A minibinder at a two-part site on a DUF2750 protein

A phenylalanine flanked by leucines stands near the C-terminal end of the target, a DUF2750 domain-containing protein from Rubritalea. That greasy tail forms one part of the site, and the target's more polar N-terminal helices form the other. All structures and binding effects here are computed from a model of the interface rather than measured.

The target sequence is MTPAQREHVTSLTAAERHFHFIDKVVEHQAVWTLKKGEELLLFRDDNGKMSIPVWPHPDYAQVIAPSTWRNASVMRIDLDSFLNRTLPSCVKDDVHFLVFPVSDKKGNVVAAKDLQQELSDALENAKNKKPRTLDDLPTLPDDFIAQL

The 77-residue helical binder starts as GETLLERFKRAVKQKNKEDIRKVIYEMAELIEEDPAALNELEKQIIDPKEKKIFRAFLRIARAFYYGLPINFFDALQ

A model of the two together, with the target as the first chain:
Amino acid sequence: MTPAQREHVTSLTAAERHFHFIDKVVEHQAVWTLKKGEELLLFRDDNGKMSIPVWPHPDYAQVIAPSTWRNASVMRIDLDSFLNRTLPSCVKDDVHFLVFPVSDKKGNVVAAKDLQQELSDALENAKNKKPRTLDDLPTLPDDFIAQL
Amino acid sequence: GETLLERFKRAVKQKNKEDIRKVIYEMAELIEEDPAALNELEKQIIDPKEKKIFRAFLRIARAFYYGLPINFFDALQ
């Protein structure tokens, strides 16, 4: 990943980073997170909920972890293990996910059940996904053109 | 050949819907392939009005690329 690619993705809103996370996790079949020792890193958010930070690429985690989650190591979880082992345990324990934080603990926070459903849907759609074409871009409104 | 920046300027001057759609689509392809090129193109635009329009097209391209709802008027803000 080049510095320019990293800068562009980190300039996205939390919602845009969330969709980028889903797309890249399905594409690369991996999720990146943090561990302390042999266990996944969990932290308590401002609402008292236990949360796990996740990224679509280790570079993002390596940038933020030293300042935000000291003494944690970056850890790869293959998507199959994430879906079949990590997520079911998190659903049972009501653990949330902080999706793609780029500064401090700021990002989209989702319940494990919702993330499980999103990733399952995205995997199913990827099996049938057709490349997007120019025709998939909506027709531009006349009043948008007039304001140019 | 005509560069993307040249196509952008021509499409905006002419207010040609189809050419504008093609420019936005090319920008969406660059989000995946070479996002640094988009940053460099924006820096090359000196005219404030053209720069605002380029940013609007980029917001639309991002929404299209990420599968988000497209709000054309919010993009112009």

At the outset, the binder's second helix lies along target residues R132 to L140, while its fourth and fifth surround target F144. Its third helix and part of the fourth face the N-terminal region. Mutations are always in the binder, and each variant is compared with the parent sequence, the best design so far.

The first variant is K17->R + P35->G + N39->V. K17 bonds to the target's L140 backbone, pairs with D142 and touches I145; P35 rests against target Q5 and H8; N39 has no steady partner. This binder is predicted to stick better than the parent sequence, and replaces it. R17 keeps the hydrogen bond and salt bridge, G35 only grazes H8, and V39 meets target E7 and H8. Binder A36 also settles against target A4 and Q5, so helix 3 may sit more snugly, though no single mutation can be credited.

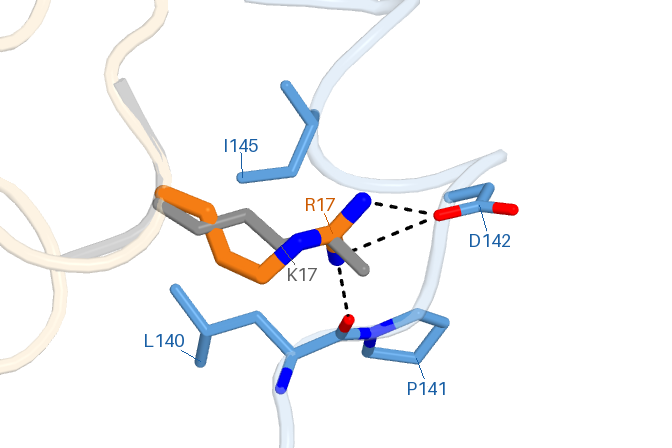
K17->R near target L140, D142 and I145, with the old side chain gray, the new one orange and target residues blue. Only one of the repeated predictions is pictured each time, with dashes for its possible hydrogen bonds; a bond that most other predictions lack is treated as absent in the text.

In R62->L + L68->R, the old arginine hydrogen-bonds to target H8 and S11 and touches L12 and E16, while the leucine covers target A15, E16 and F19. Predicted binding strength is lower than the parent's. L62 keeps only E16, and R68 holds F19 while forming a salt bridge with target E118. That charge pair apparently cannot repay the lost hydrogen bonds and packing.

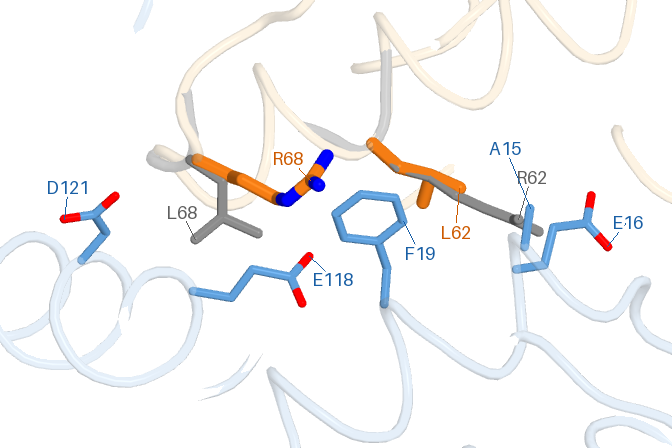
R62->L + L68->R near target E16, F19 and E118, with the old binder laid onto the new pose.

Next comes K15->L + A36->F + F72->R. K15 bonds to the target backbone at A146 and L148, A36 touches target A4 and Q5, and F72 lies against target L140, P141 and F144. Put simply, the modelled grip loosens. L15 touches L148 but cannot make side-chain hydrogen bonds, F36 keeps only A4, and R72 finds no steady partner. Trading an aromatic ring for a charge beside a hydrophobic patch is a likely cost.

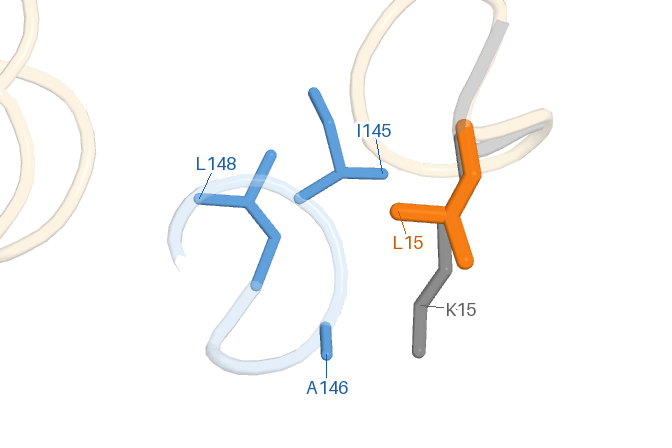
K15->L beside target I145, A146 and L148.

Y25->Q + A36->G + F72->R alters those same two positions, 36 and 72, along with a tyrosine that bonds to the target's R132 backbone and leans on T133 and L134. After these mutations, the binder is expected to lose much affinity. The model cannot place it reliably, so new contacts are unknown. Removing both rings plausibly strips too much nonpolar surface from the tail.

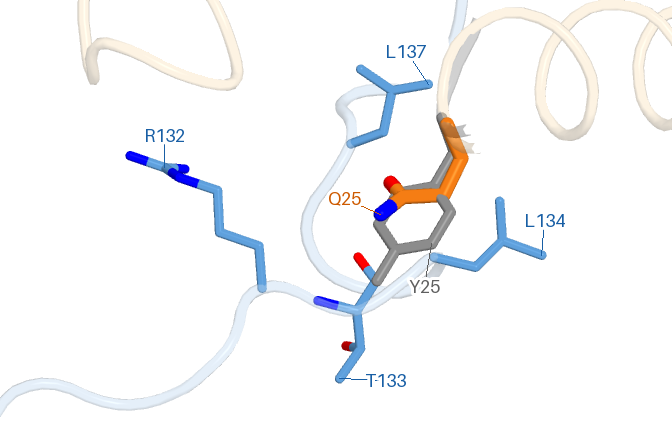
Y25->Q beside target R132, T133 and L134.

I24->H + F64->M + I70->V changes neighbors along the tail. I24 touches target L137, I70 touches target P138, and F64 covers target R132, D136 and L137 while its backbone bonds to R132. This binder is predicted to stick far worse than the parent, and has no trustworthy placement. A polar histidine and a flexible methionine may enclose L137 poorly.

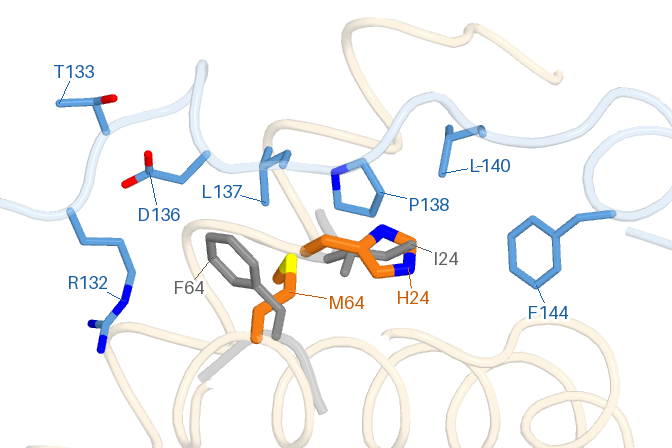
F64->M and I24->H around target R132, D136 and L137.

I24->K + I53->V + F64->L revisits the residues around target L137 and shortens I53, which touches target L148. Computed binding strength is far lower, again without a dependable arrangement. Lysine would put a charge against L137, and leucine lacks the ring's broad face, but their effects cannot be separated.

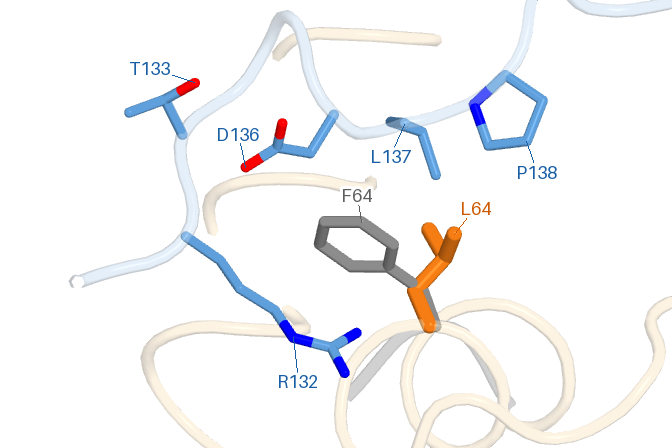
F64->L near target R132, D136 and L137, with the variant laid onto the earlier design's pose.

I31->V + E32->G trims the end of helix 2, where I31 leans on target H8 and E32 now has no steady partner. In short, the predicted hold tightens, and this becomes the parent sequence. V31 just brushes H8, G32 gains no partner, and binder R62 loses its bond to H8. These contacts do not explain the gain, although removing an acid that started near target E27 might help.

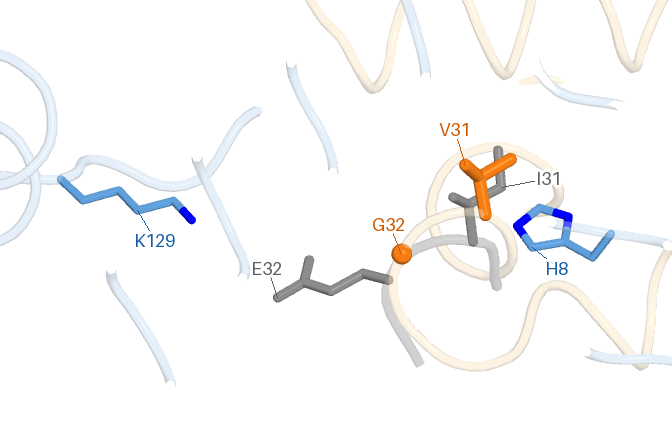
I31->V + E32->G with target H8 and K129.

In R62->K + Y65->K + L68->Q, R62 bonds to target S11 and touches L12 and E16, Y65 bonds through its backbone to target R132, and L68 covers target A15, E16 and F19. The model anticipates a loss of affinity. K65 retains the backbone bond. K62 pairs with E16 but gives up S11 and L12, and Q68 keeps only F19. Positive charge alone seems not to replace arginine's reach and hydrogen bonding.

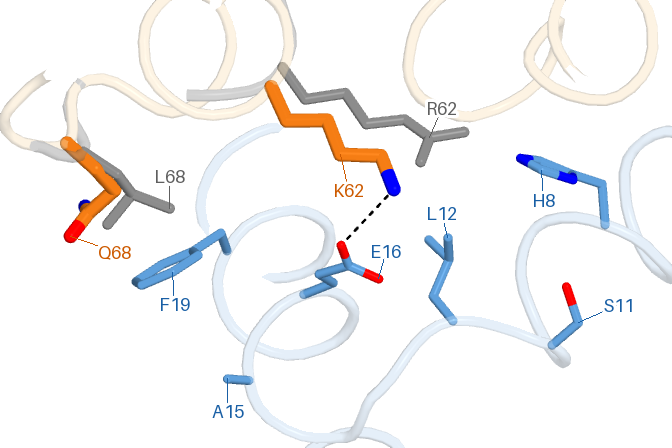
R62->K + L68->Q near target S11, L12, E16 and F19.

I24->V + I60->M changes the isoleucines touching target L137 and F144, respectively. This binder is predicted to stick about as well as the parent, which stays in place. Both contacts survive, suggesting that these positions accept some change of shape among nonpolar side chains.

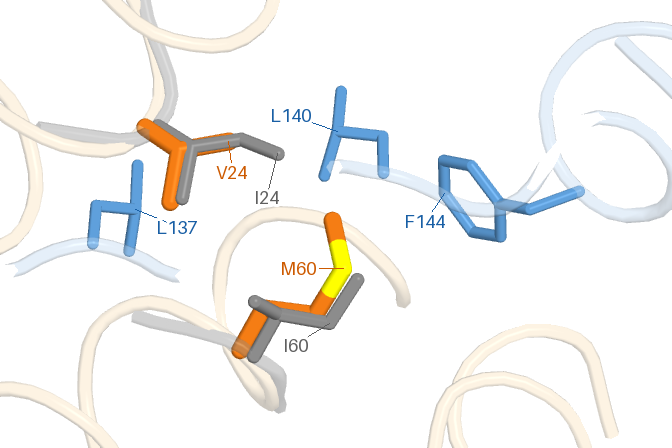
I24->V + I60->M beside target L137, L140 and F144.

Next is A36->V + K43->H + Y66->Q. A36 touches target A4 and Q5, K43 forms a salt bridge with target E7, and Y66 spans target E16, F19 and H20, hydrogen-bonding to the histidine. Binding strength looks far lower in the model. V36 loses A4, H43 loses the salt bridge, and Q66 bonds to the E16 backbone but abandons H20. Together these changes probably loosen the hold on the N-terminal helices.

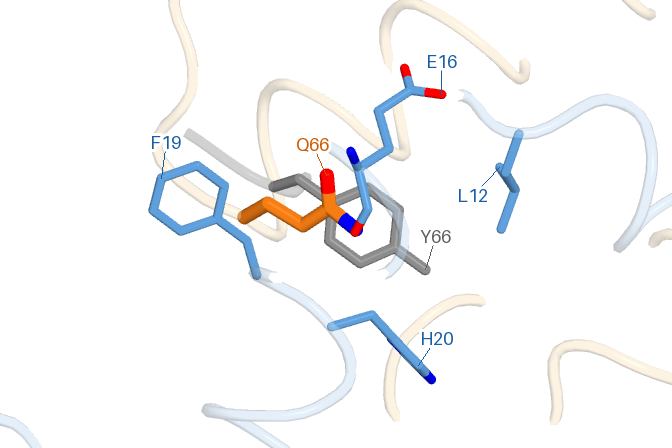
Y66->Q beside target E16, F19 and H20.

A36->S + A63->S + L68->V changes the alanine against target A4 and Q5, another that grazes target E16, and the leucine over target A15, E16 and F19. Put simply, predicted binding weakens greatly. S36 keeps only A4, S63 has no steady contact, and V68 reaches only F19. Valine may be too short, and both serines favor a helix less than alanine does.

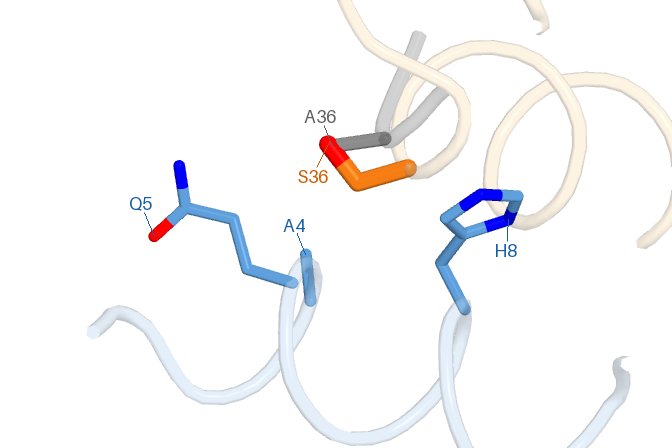
A36->S beside target A4, Q5 and H8.

I60->L + R62->V replaces the isoleucine against target F144 and the arginine that bonds to target S11. Afterward, the binder is expected to have less affinity than the parent. L60 still touches F144, and V62 still touches target L12 and E16. The missing S11 bond is the likelier cause, since every replacement tried at 62 loses it.

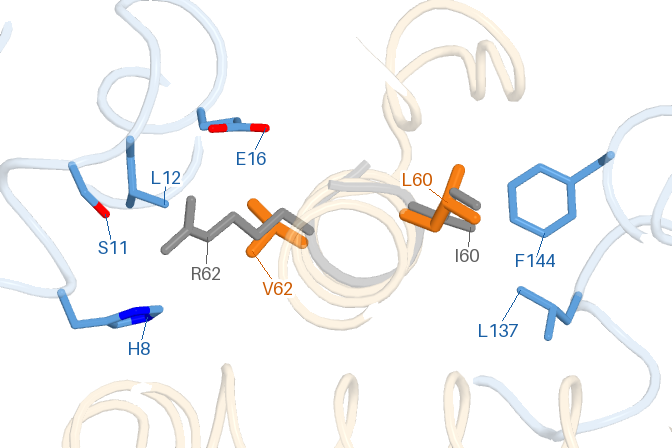
R62->V + I60->L with target S11, L12, E16 and F144.

In Y25->F + K49->R + Y65->K, both tyrosines bond to target R132, Y25 also rests on target T133 and L134, and K49 skims target L148. This binder is predicted to stick better and becomes the parent sequence. F25 lies against R132, T133 and L134, so the hydroxyl appears dispensable, while K65 only brushes R132. R49 bonds to the target backbone at Q147 and L148, plausibly securing the chain's end. The backbones of binder V31 and G32 also gain bonds to target H8 and K24, so the credit is hard to assign.

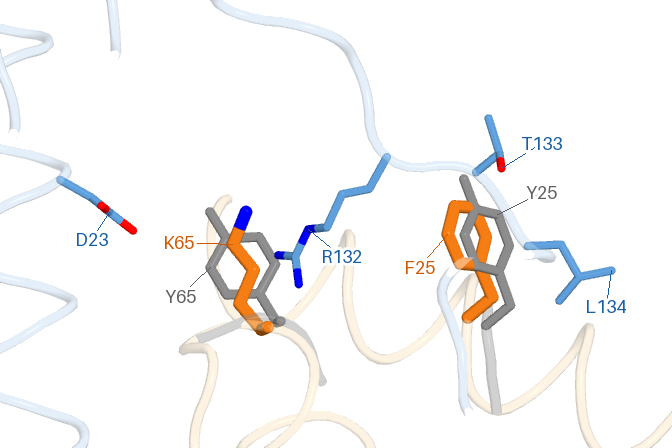
Y25->F + Y65->K near target R132, T133 and L134.

F57->P + L68->M + F72->L alters the ring against target F144 and L148, the leucine over target A15, E16 and F19, and the ring against target L140, P141 and F144. Predicted binding strength is far lower. L72 keeps its partners, M68 loses A15, and P57 makes no steady contact. Proline lacks the amide hydrogen a helix needs and may distort helix 4.

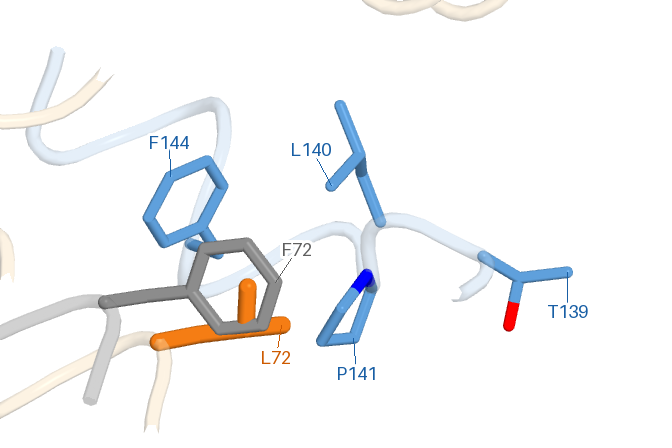
F72->L beside target L140, P141 and F144.

I20->L + E42->D + F57->N changes the isoleucine touching target L140 and L148, an acid without a steady partner, and the same F57. In short, the modelled hold is about unchanged, and the parent stays. L20 keeps both partners, D42 has none, and N57 merely grazes target F144. The ring at 57 thus seems expendable here, which fits the idea that proline harms the helix itself.

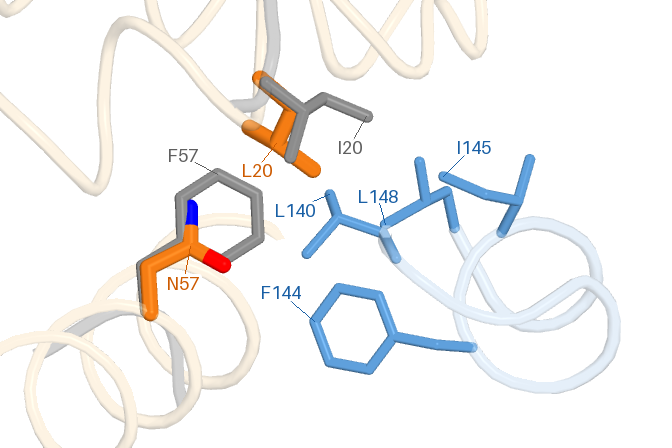
I20->L + F57->N near target L140, F144 and L148.

In E40->K + I60->T + K65->S, E40 touches target A4, I60 touches target F144, and K65 brushes target R132. A large loss of affinity is predicted. K40 and S65 keep similar contacts, but T60 scarcely reaches F144. The smaller, polar threonine is a reasonable suspect, though the charge reversal at 40 could contribute.

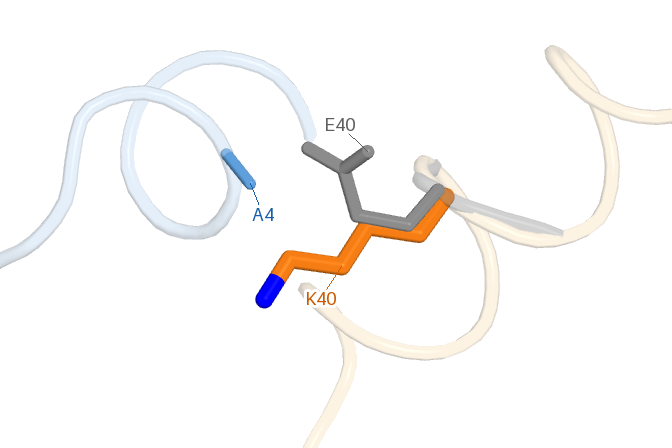
E40->K beside target A4.

G35->N + I60->E + Y66->S replaces a glycine skimming target Q5 and H8, the isoleucine at target F144, and the tyrosine across target E16, F19 and H20. This binder is expected to stick far worse, and the model finds no convincing fit. A charge beside F144 and a missing ring at 66 could undermine both parts of the site.

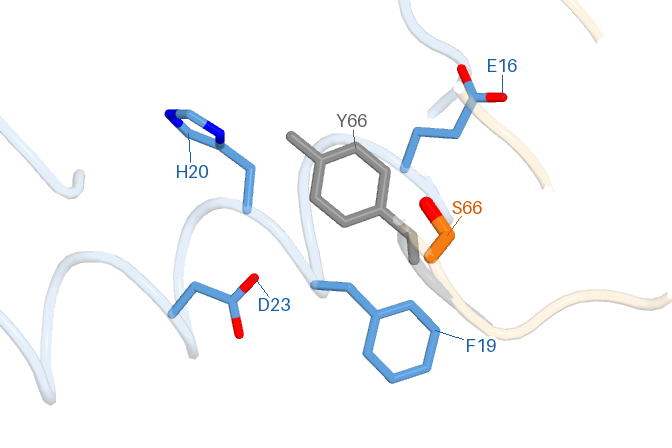
Y66->S near target E16, F19 and H20, with the variant laid onto the earlier design's pose.

In R21->Q + K22->F + V39->H, R21 bonds to the target backbone at L134, L137 and P138, K22 touches target L134, and V39 meets target A4, E7 and H8. Computed binding strength is far lower, and the placement is too uncertain to read. Glutamine probably cannot reproduce arginine's fan of hydrogen bonds, and histidine may crowd the N-terminal helix.

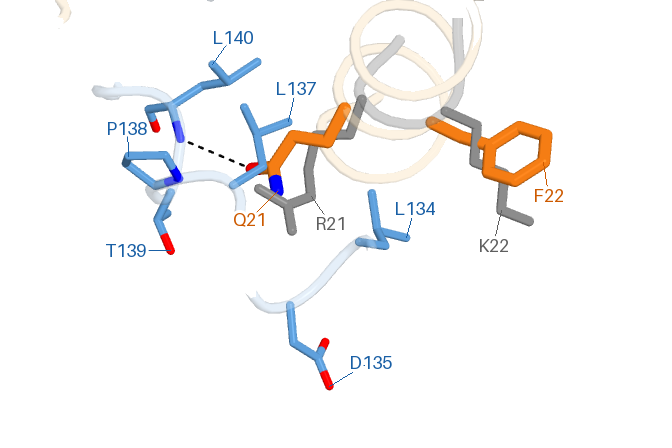
R21->Q + K22->F near target L134, L137 and P138.

The best design overall carries K17->R + Y25->F + I31->V + E32->G + P35->G + N39->V + K49->R + Y65->K. It is predicted to bind far better than the starting design, with a confidently modelled interface.

Its sequence is GETLLERFKRAVKQKNREDIRKVIFEMAELVGEDGAALVELEKQIIDPREKKIFRAFLRIARAFKYGLPINFFDALQ

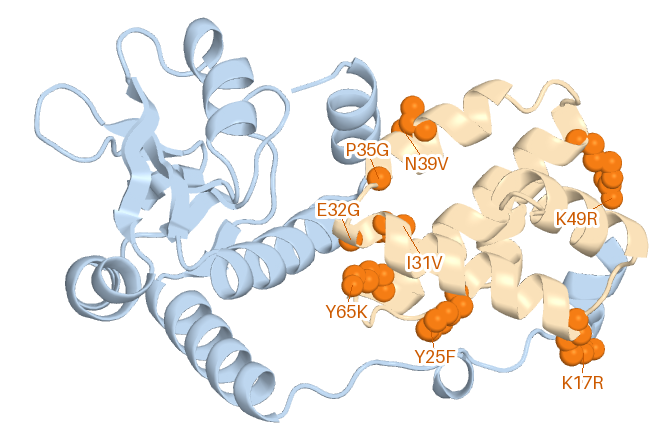
The final complex, with the target pale blue, the binder pale orange and side chains that differ from the start as orange spheres.

Along this target's tail, the predictions favor nonpolar cover with basic side chains bonding to the backbone. On the binder, that means isoleucine or leucine at 20, isoleucine or valine at 24, isoleucine or methionine at 60, and phenylalanine at 25, 64 and 72. Arginines at 17, 21 and 49 supply the hydrogen bonds, with R17 also pairing with target D142.

Against the N-terminal helices, the predictions favor small binder residues at 35 and 36, valine at 39, arginine at 62 to reach target S11, tyrosine at 66 for target H20, and leucine at 68 to cover target A15, E16 and F19. Most of these preferences come from grouped mutations, so each is an inference. The predictions argue against polar or charged side chains at 24, 60 and 72, proline within helix 4, and giving up close packing or hydrogen bonds for a new salt bridge.